# Thioredoxin-dependent peroxiredoxin: a minibinder worked through by question and answer

The target is a bacterial thioredoxin-dependent peroxiredoxin.

Target sequence: MSGGESPRPGAPAPDFRLPSTEGEVSLGEWAGRGKVVLAFYAEDGTPACASELEGFKAEYELIRELGAGVIGISRDGLASHRAFAERAGGFPFPLASDVDLKVGRAYGVDDPDSRRHRRAVFVIGEGGSVLHADTRFQPGSVPAMTAVFEALGLEF

Starting design, the first parent sequence: SLVALFESMDRAERRRAKKRMLIMRLEYRINGEVRASPVKEQSSPFYRRVLDLIRESGRDDTRFYRIFRAMIRIIRRDEEEEEAQ

Here is the predicted structure of the unmutated complex.
């Protein structure tokens, strides 16, 4: 059995339930209501990870208008997530804790050197299939964010 | 008005214009400027007005979102008409 590869567009997204700043989040429940952006990041409060989440915060109104949700995911615990959100002025979406990196491994975005998630973005369709996978997401990249919106169904 | 110019386009043009409008907004918010346009866009009244809208709005996205939402409704109307035919 091969391991460690990220699910490709068209494949089923690995399901999960994680604690978050907004209570428990379930991919199955969220994907039942619409598309879901999963934003994996290495660590609360680093400049690159803050830039990624601030980008989704800045675009959140349009994401919500497209019927989609956002879940941020890292290894950090809830206390760290809440402190990070407080320093950032709040996030309109949950920050989920994957403390044992189980979800990161299922999505192929665990980094064995850091033992944390790589910065990655997936878009999950209603019904649970992967619509988009960017396993080297670059914060501040216009093409990277445009591809997310295309996967969310912004009619281009 | 921007919406009137958008509505005067054919359906393929509307889809391209909506995509370009989003890209211009993202470029401005992320980089502080819109990347230089192809010569064809530079002469377009629509793209000039989008650029003015983005620059005039600054940090207040209310007008941008209102106009963008109107464009989404026009495109959805196009799709409904295509399905009915």

Every structure here is a computed model of target and binder together, and every binding outcome is a prediction drawn from such models, not a measurement.

## 1. R25K and L26M

Problem: Two neighbors on the binder's helix 2 change together. R25K swaps one positive side chain for another, and L26M swaps one nonpolar side chain for another. How does the pair fare?

Solution: The mutant ranks worse than the parent sequence, which stays unchanged. In the parent, R25 forms a salt bridge with the target's E59, while L26 rests against E59, V142 and M145. The mutant's model is too uncertain to show what replaces these contacts, so the loss cannot be assigned to either edit.

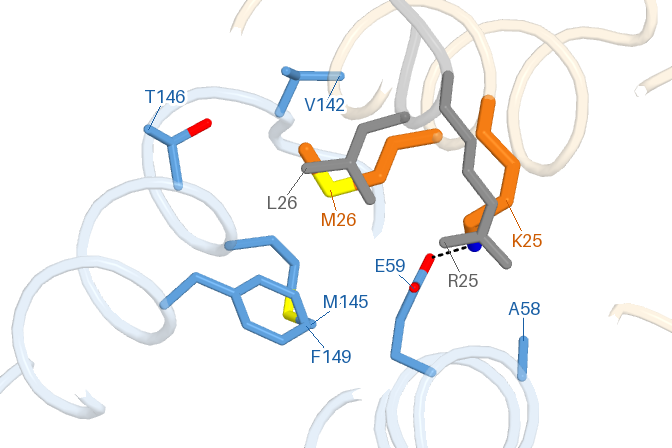
Close-up of R25K and L26M near the target's E59, V142 and M145, with old side chains gray, new ones orange and target residues blue. Here and below, any dashes link polar atoms that lie close in one sampled model; the text goes by what most predictions agree on, which may be fewer bonds.

## 2. K19W

Problem: K19, also on helix 2, becomes a large aromatic. What does K19W do to the ranking?

Solution: Almost nothing: the edit is predicted to be tolerated, and it is not carried forward. K19 touches only F156 of the target, whereas W19 reaches T146, F149, E150, L154 and F156. Elsewhere, the binder's F68 loses its contact with L154, which may offset part of that gain.

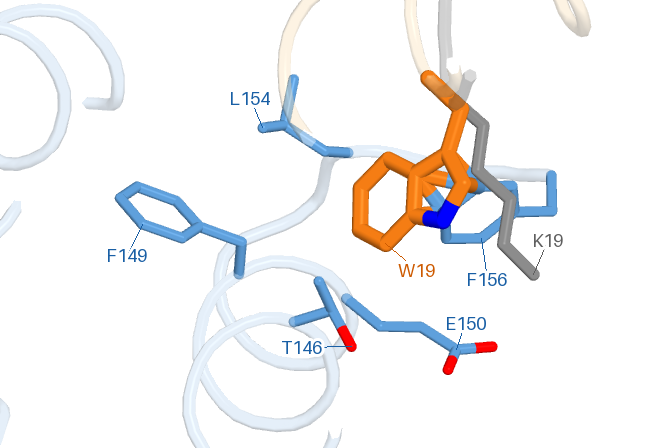
Close-up of K19W beside the target's T146, F149, E150, L154 and F156.

## 3. L22K and R69Q

Problem: L22K places a positive charge on helix 2, and R69Q removes one from helix 5. Is the combination an improvement?

Solution: It is predicted to be damaging, so both edits are dropped. L22 sits against the target's F149 and F156, and R69 pairs with E65. No reliable interface is modelled for the mutant. A charge beside two aromatics and a lost partner for E65 are both plausible causes, but nothing here separates them.

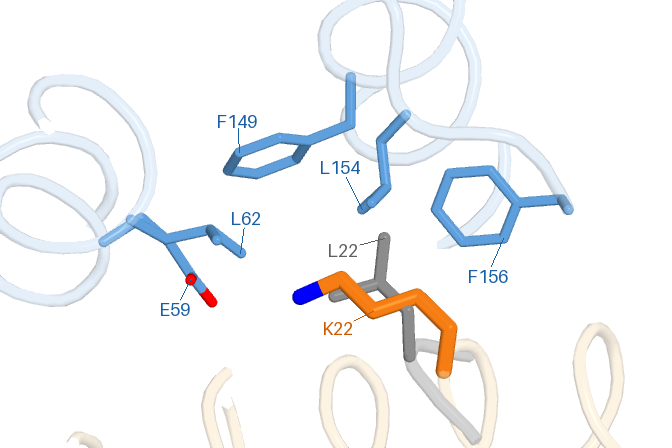
Close-up of L22K near the target's F149, L154 and F156.

## 4. K19I

Problem: Position 19 changes again, this time to a branched nonpolar residue. Where does K19I rank?

Solution: It ranks lower than the parent sequence, which keeps K19. The lysine's contact with the target's F156 has no trustworthy counterpart in the mutant's model. Loss of charge alone is a poor explanation, since W19 lacks the charge too and holds level. The contacts leave this result unexplained.

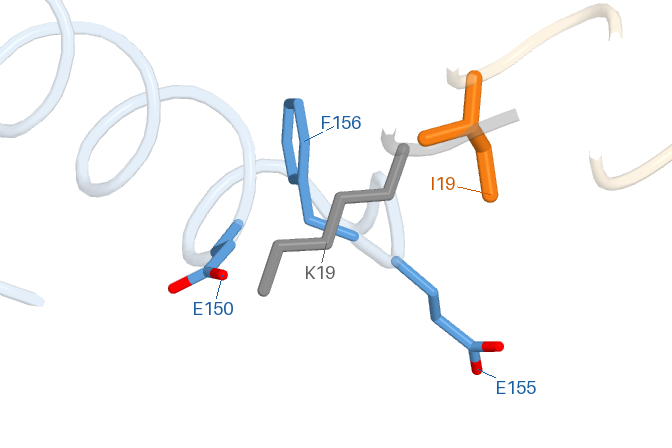
Close-up of K19I near the target's E150, E155 and F156.

## 5. R35D

Problem: R35 lies in a loop of the binder. R35D reverses its charge. Does the prediction respond?

Solution: Yes, the mutant ranks better, and D35 joins the parent sequence. Neither R35 nor D35 makes a steady contact with the target, so the interface does not explain the gain.

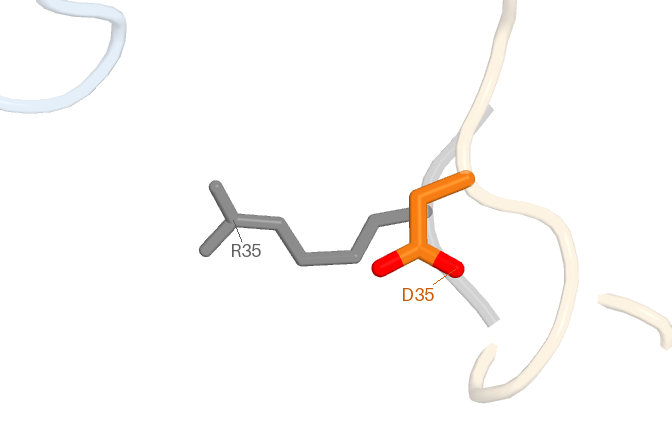
Close-up of R35D, with no target residue close enough to be drawn.

## 6. L26K

Problem: L26 on helix 2 becomes a lysine, long and positively charged. What follows from L26K?

Solution: A large drop: the mutant is predicted to bind far worse, and L26 stays. The leucine lies against the target's E59, V142 and M145, and the lysine's placement cannot be modelled with confidence. Burying a charge beside V142 and M145 is the likely cost, even with acidic E59 nearby.

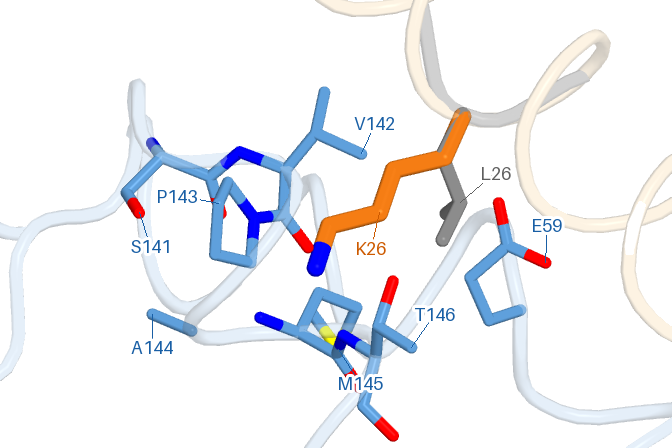
Close-up of L26K, laid onto the earlier design's pose, near the target's E59, V142 and M145.

## 7. Y65T and R69K

Problem: Two helix 5 positions change at once. Y65T trades an aromatic for a small polar residue, and R69K keeps the positive charge. How does the pair compare with the parent sequence?

Solution: It is predicted to be advantageous, and T65 and K69 are both carried forward. Y65 touches the target's E61 and L62 and hydrogen-bonds to the backbone of E61; T65 keeps the touches but not the hydrogen bond. K69 preserves the salt bridge with E65. The contacts show no clear source for the gain, and neither edit can claim it alone.

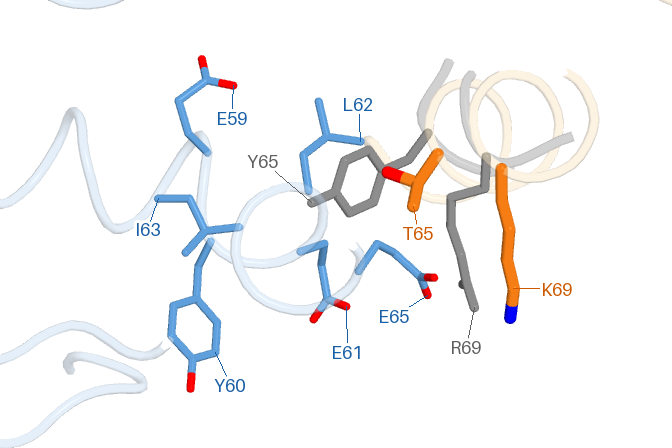
Close-up of Y65T and R69K near the target's E61, L62 and E65.

## 8. K19R and E27D

Problem: Two helix 2 edits each preserve charge: K19R gives a bulkier positive group, and E27D a shorter acid. Does the mutant move up or down?

Solution: Down. It ranks worse, and the parent sequence stands. R19 keeps the contact with the target's F156 and adds a salt bridge with E150, while D27 all but loses E27's contact with V142. The shorter acid may be the problem, but the paired edits leave that open.

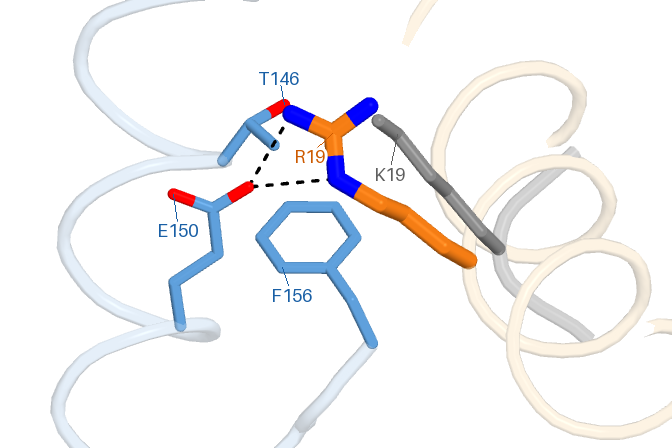
Close-up of K19R near the target's T146, E150 and F156.

## 9. K18L

Problem: K18 on helix 2 becomes leucine, exchanging charge for a nonpolar side chain. Is K18L a good trade?

Solution: It ranks higher, and L18 enters the parent sequence. Both side chains rest on the target's L154, but a nonpolar leucine probably suits that nonpolar neighbor better. Around it, the binder's K19 gains contact with E150, R25 with L62 and F68 with E65.

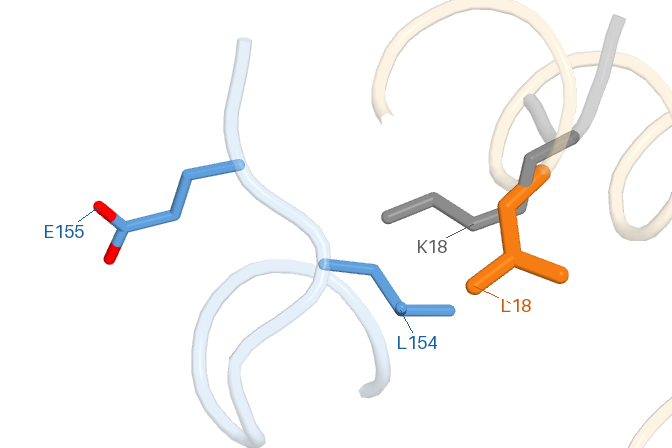
Close-up of K18L beside the target's L154 and E155.

## 10. L26M

Problem: L26M returns, now as a single edit in the updated parent sequence. What is its effect alone?

Solution: On its own it is predicted to bind worse, and L26 remains. This is odd on contacts alone: L26 touches the target's E59 and M145, while M26 touches those plus V142 and T146. Losses nearby, including K19's contact with E150 and L22's with L154, offer only a partial account.

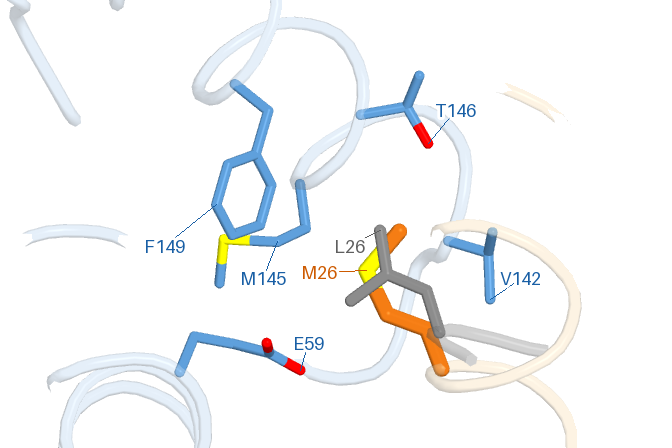
Close-up of L26M near the target's E59, V142, M145 and T146.

## 11. R16H

Problem: R16H replaces a long, positive side chain on helix 2 with a smaller ring. Does it matter?

Solution: Hardly. The mutant ranks level with the parent sequence, which keeps R16. The arginine only grazes the target's F156, and H16 has no steady contact at all, so there is little to lose here.

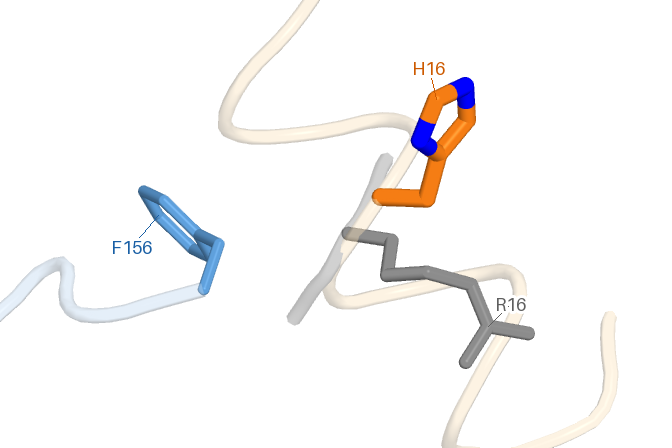
Close-up of R16H near the target's F156.

## 12. K69Y

Problem: K69 on helix 5 becomes an uncharged aromatic. How does K69Y rank?

Solution: Worse, so K69 is kept. Y69 still touches the target's E65, but the salt bridge is gone, and losing a positive charge opposite an acid probably hurts. Contacts shift elsewhere too: the binder's L18 no longer meets L154.

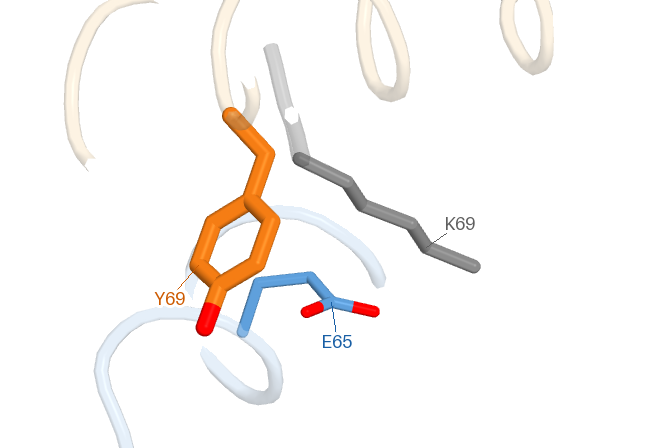
Close-up of K69Y beside the target's E65.

## 13. L26F

Problem: Position 26 now receives a bulky aromatic. What does L26F do?

Solution: It is predicted to be advantageous, and F26 replaces L26 in the parent sequence. L26 touches the target's E59 and M145; F26 adds V142, T146 and F149. Its larger nonpolar surface likely helps, even though the model loses the salt bridge between K69 and E65.

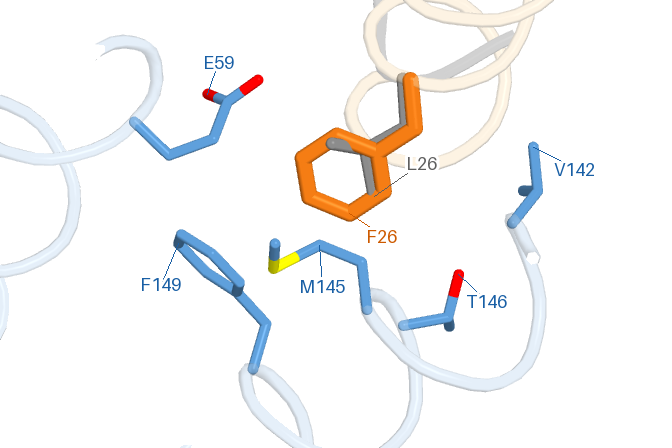
Close-up of L26F near the target's E59, V142, M145, T146 and F149.

## 14. F68V

Problem: F68 on helix 5 shrinks to valine, staying nonpolar. Is the smaller side chain enough?

Solution: No, the mutant ranks far lower, and F68 stays. The phenylalanine touches the target's L62, E65 and L66; V68 reaches only L62. Lost size is the natural explanation, and a new salt bridge from K69 to E61 does not make up for it.

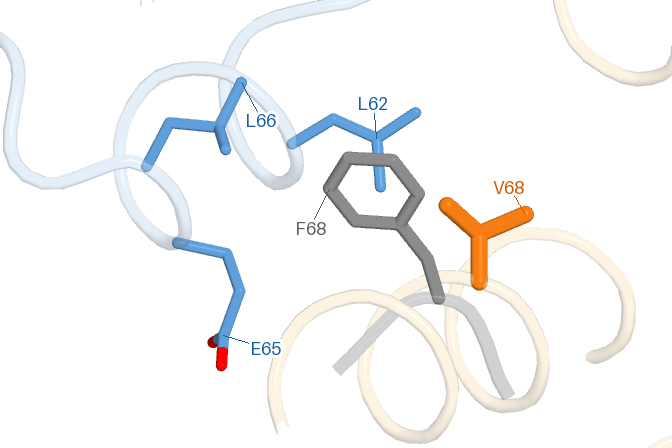
Close-up of F68V near the target's L62, E65 and L66.

## 15. R29K

Problem: R29K keeps the positive charge on helix 2 but changes the group that carries it. Are the two interchangeable?

Solution: Not by this prediction: the mutant ranks worse, and R29 is retained. R29 contacts the target's A58 and E59 and forms a salt bridge with E59. K29 only grazes both, which suggests that charge without arginine's larger head group is insufficient.

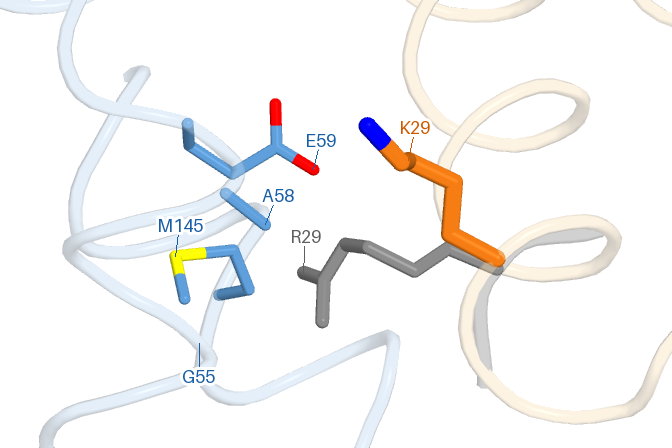
Close-up of R29K near the target's A58 and E59.

## 16. E27L

Problem: E27 on helix 2 becomes leucine, of similar size but uncharged. Does E27L suit the interface?

Solution: It is predicted to be severely damaging, and E27 stays. Both residues touch the target's V142, so that contact does not account for the fall. The binder's R29 does lose its packing against E59, but this seems too little to explain so large a change.

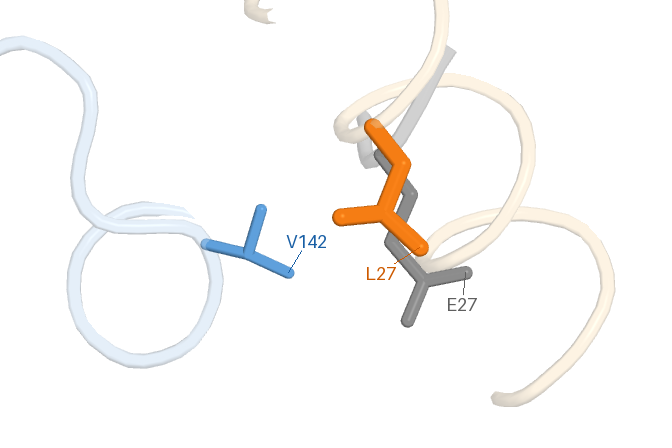
Close-up of E27L beside the target's V142.

## 17. I23D

Problem: I23D puts a negative charge in place of a nonpolar side chain on helix 2. What is the result?

Solution: The mutant is predicted to bind worse, leaving I23 in place. I23 rests on the target's T146; D23 touches V142 and T146 and hydrogen-bonds to T146. A charge beside nonpolar V142 is a likely cost, and the binder's R25 also loses contacts with E59 and L62.

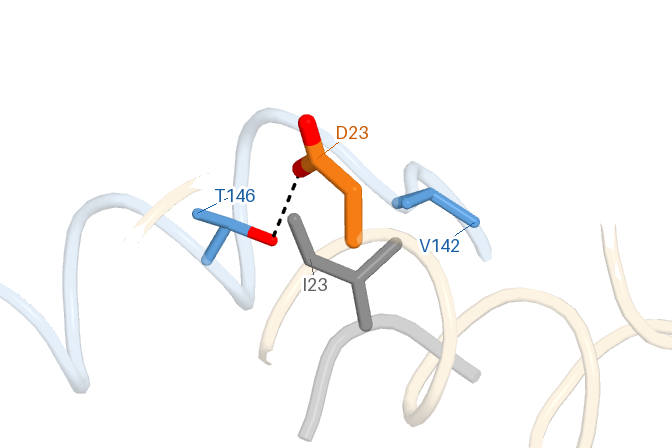
Close-up of I23D near the target's V142 and T146.

## 18. I75L

Problem: I75L exchanges two nonpolar side chains of equal size on helix 5. Does the shape matter?

Solution: The ranking is essentially unchanged, and the parent sequence keeps I75. The isoleucine touches the target's F156, and L75 has no steady contact, so that touch appears to contribute little.

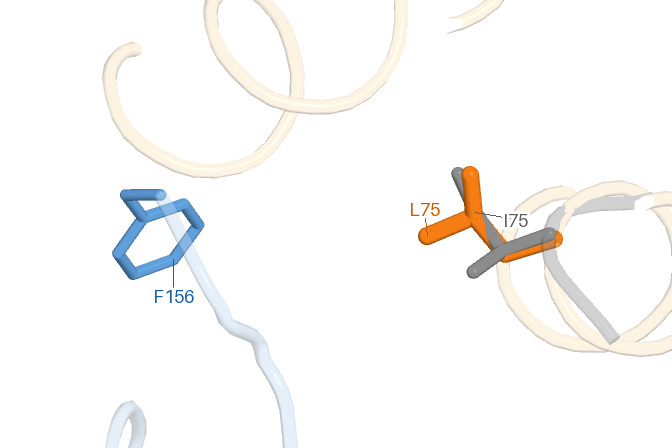
Close-up of I75L near the target's F156.

## The resulting design

The best design is the parent sequence as it stands after L26F, carrying K18L, L26F, R35D, Y65T and R69K. It is predicted to rank far better than the start.

Final design: SLVALFESMDRAERRRALKRMLIMRFEYRINGEVDASPVKEQSSPFYRRVLDLIRESGRDDTRFTRIFKAMIRIIRRDEEEEEAQ

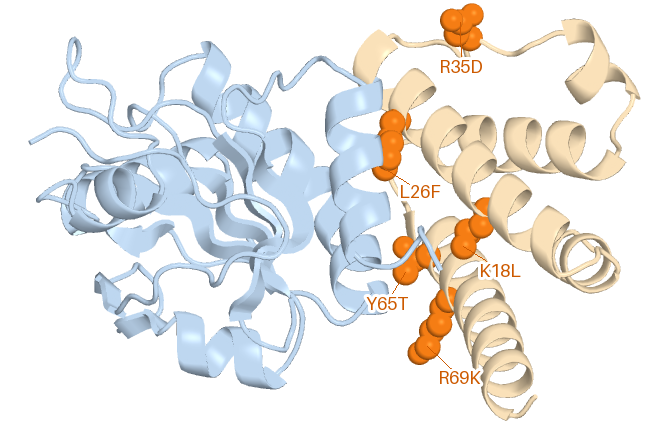
The whole final complex, with the target pale blue, the binder pale orange and the side chains that differ from the start shown as orange spheres.

## What this target wants from a binder

The predictions favor two binder helices that set nonpolar side chains against the target's L62, V142, M145, F149 and L154, with positive charges facing its acids.

On helix 2, position 26 favors a large aromatic: phenylalanine ranks above leucine, methionine below it, and lysine far below. Position 18 favors leucine over lysine, and position 23 isoleucine over aspartate. Leucine at 22 looks useful, though its only replacement came with a second edit. Arginine at 29 is preferred to lysine opposite E59; R25 faces the same acid, but was tested only alongside L26M. Glutamate at 27 is strongly preferred to leucine, for reasons the contacts do not reveal.

On helix 5, position 68 needs phenylalanine's size, and position 69 favors a positive charge near E65. T65 arrived together with K69, so its own value is unknown.

Positions 16 and 75 tolerate the single edits tried. Position 19 accepts tryptophan but not isoleucine. The things to avoid are charge at 23 or 26, a smaller residue at 68 and loss of the positive charge at 69. R35D is a reminder that a predicted gain can come from outside the interface.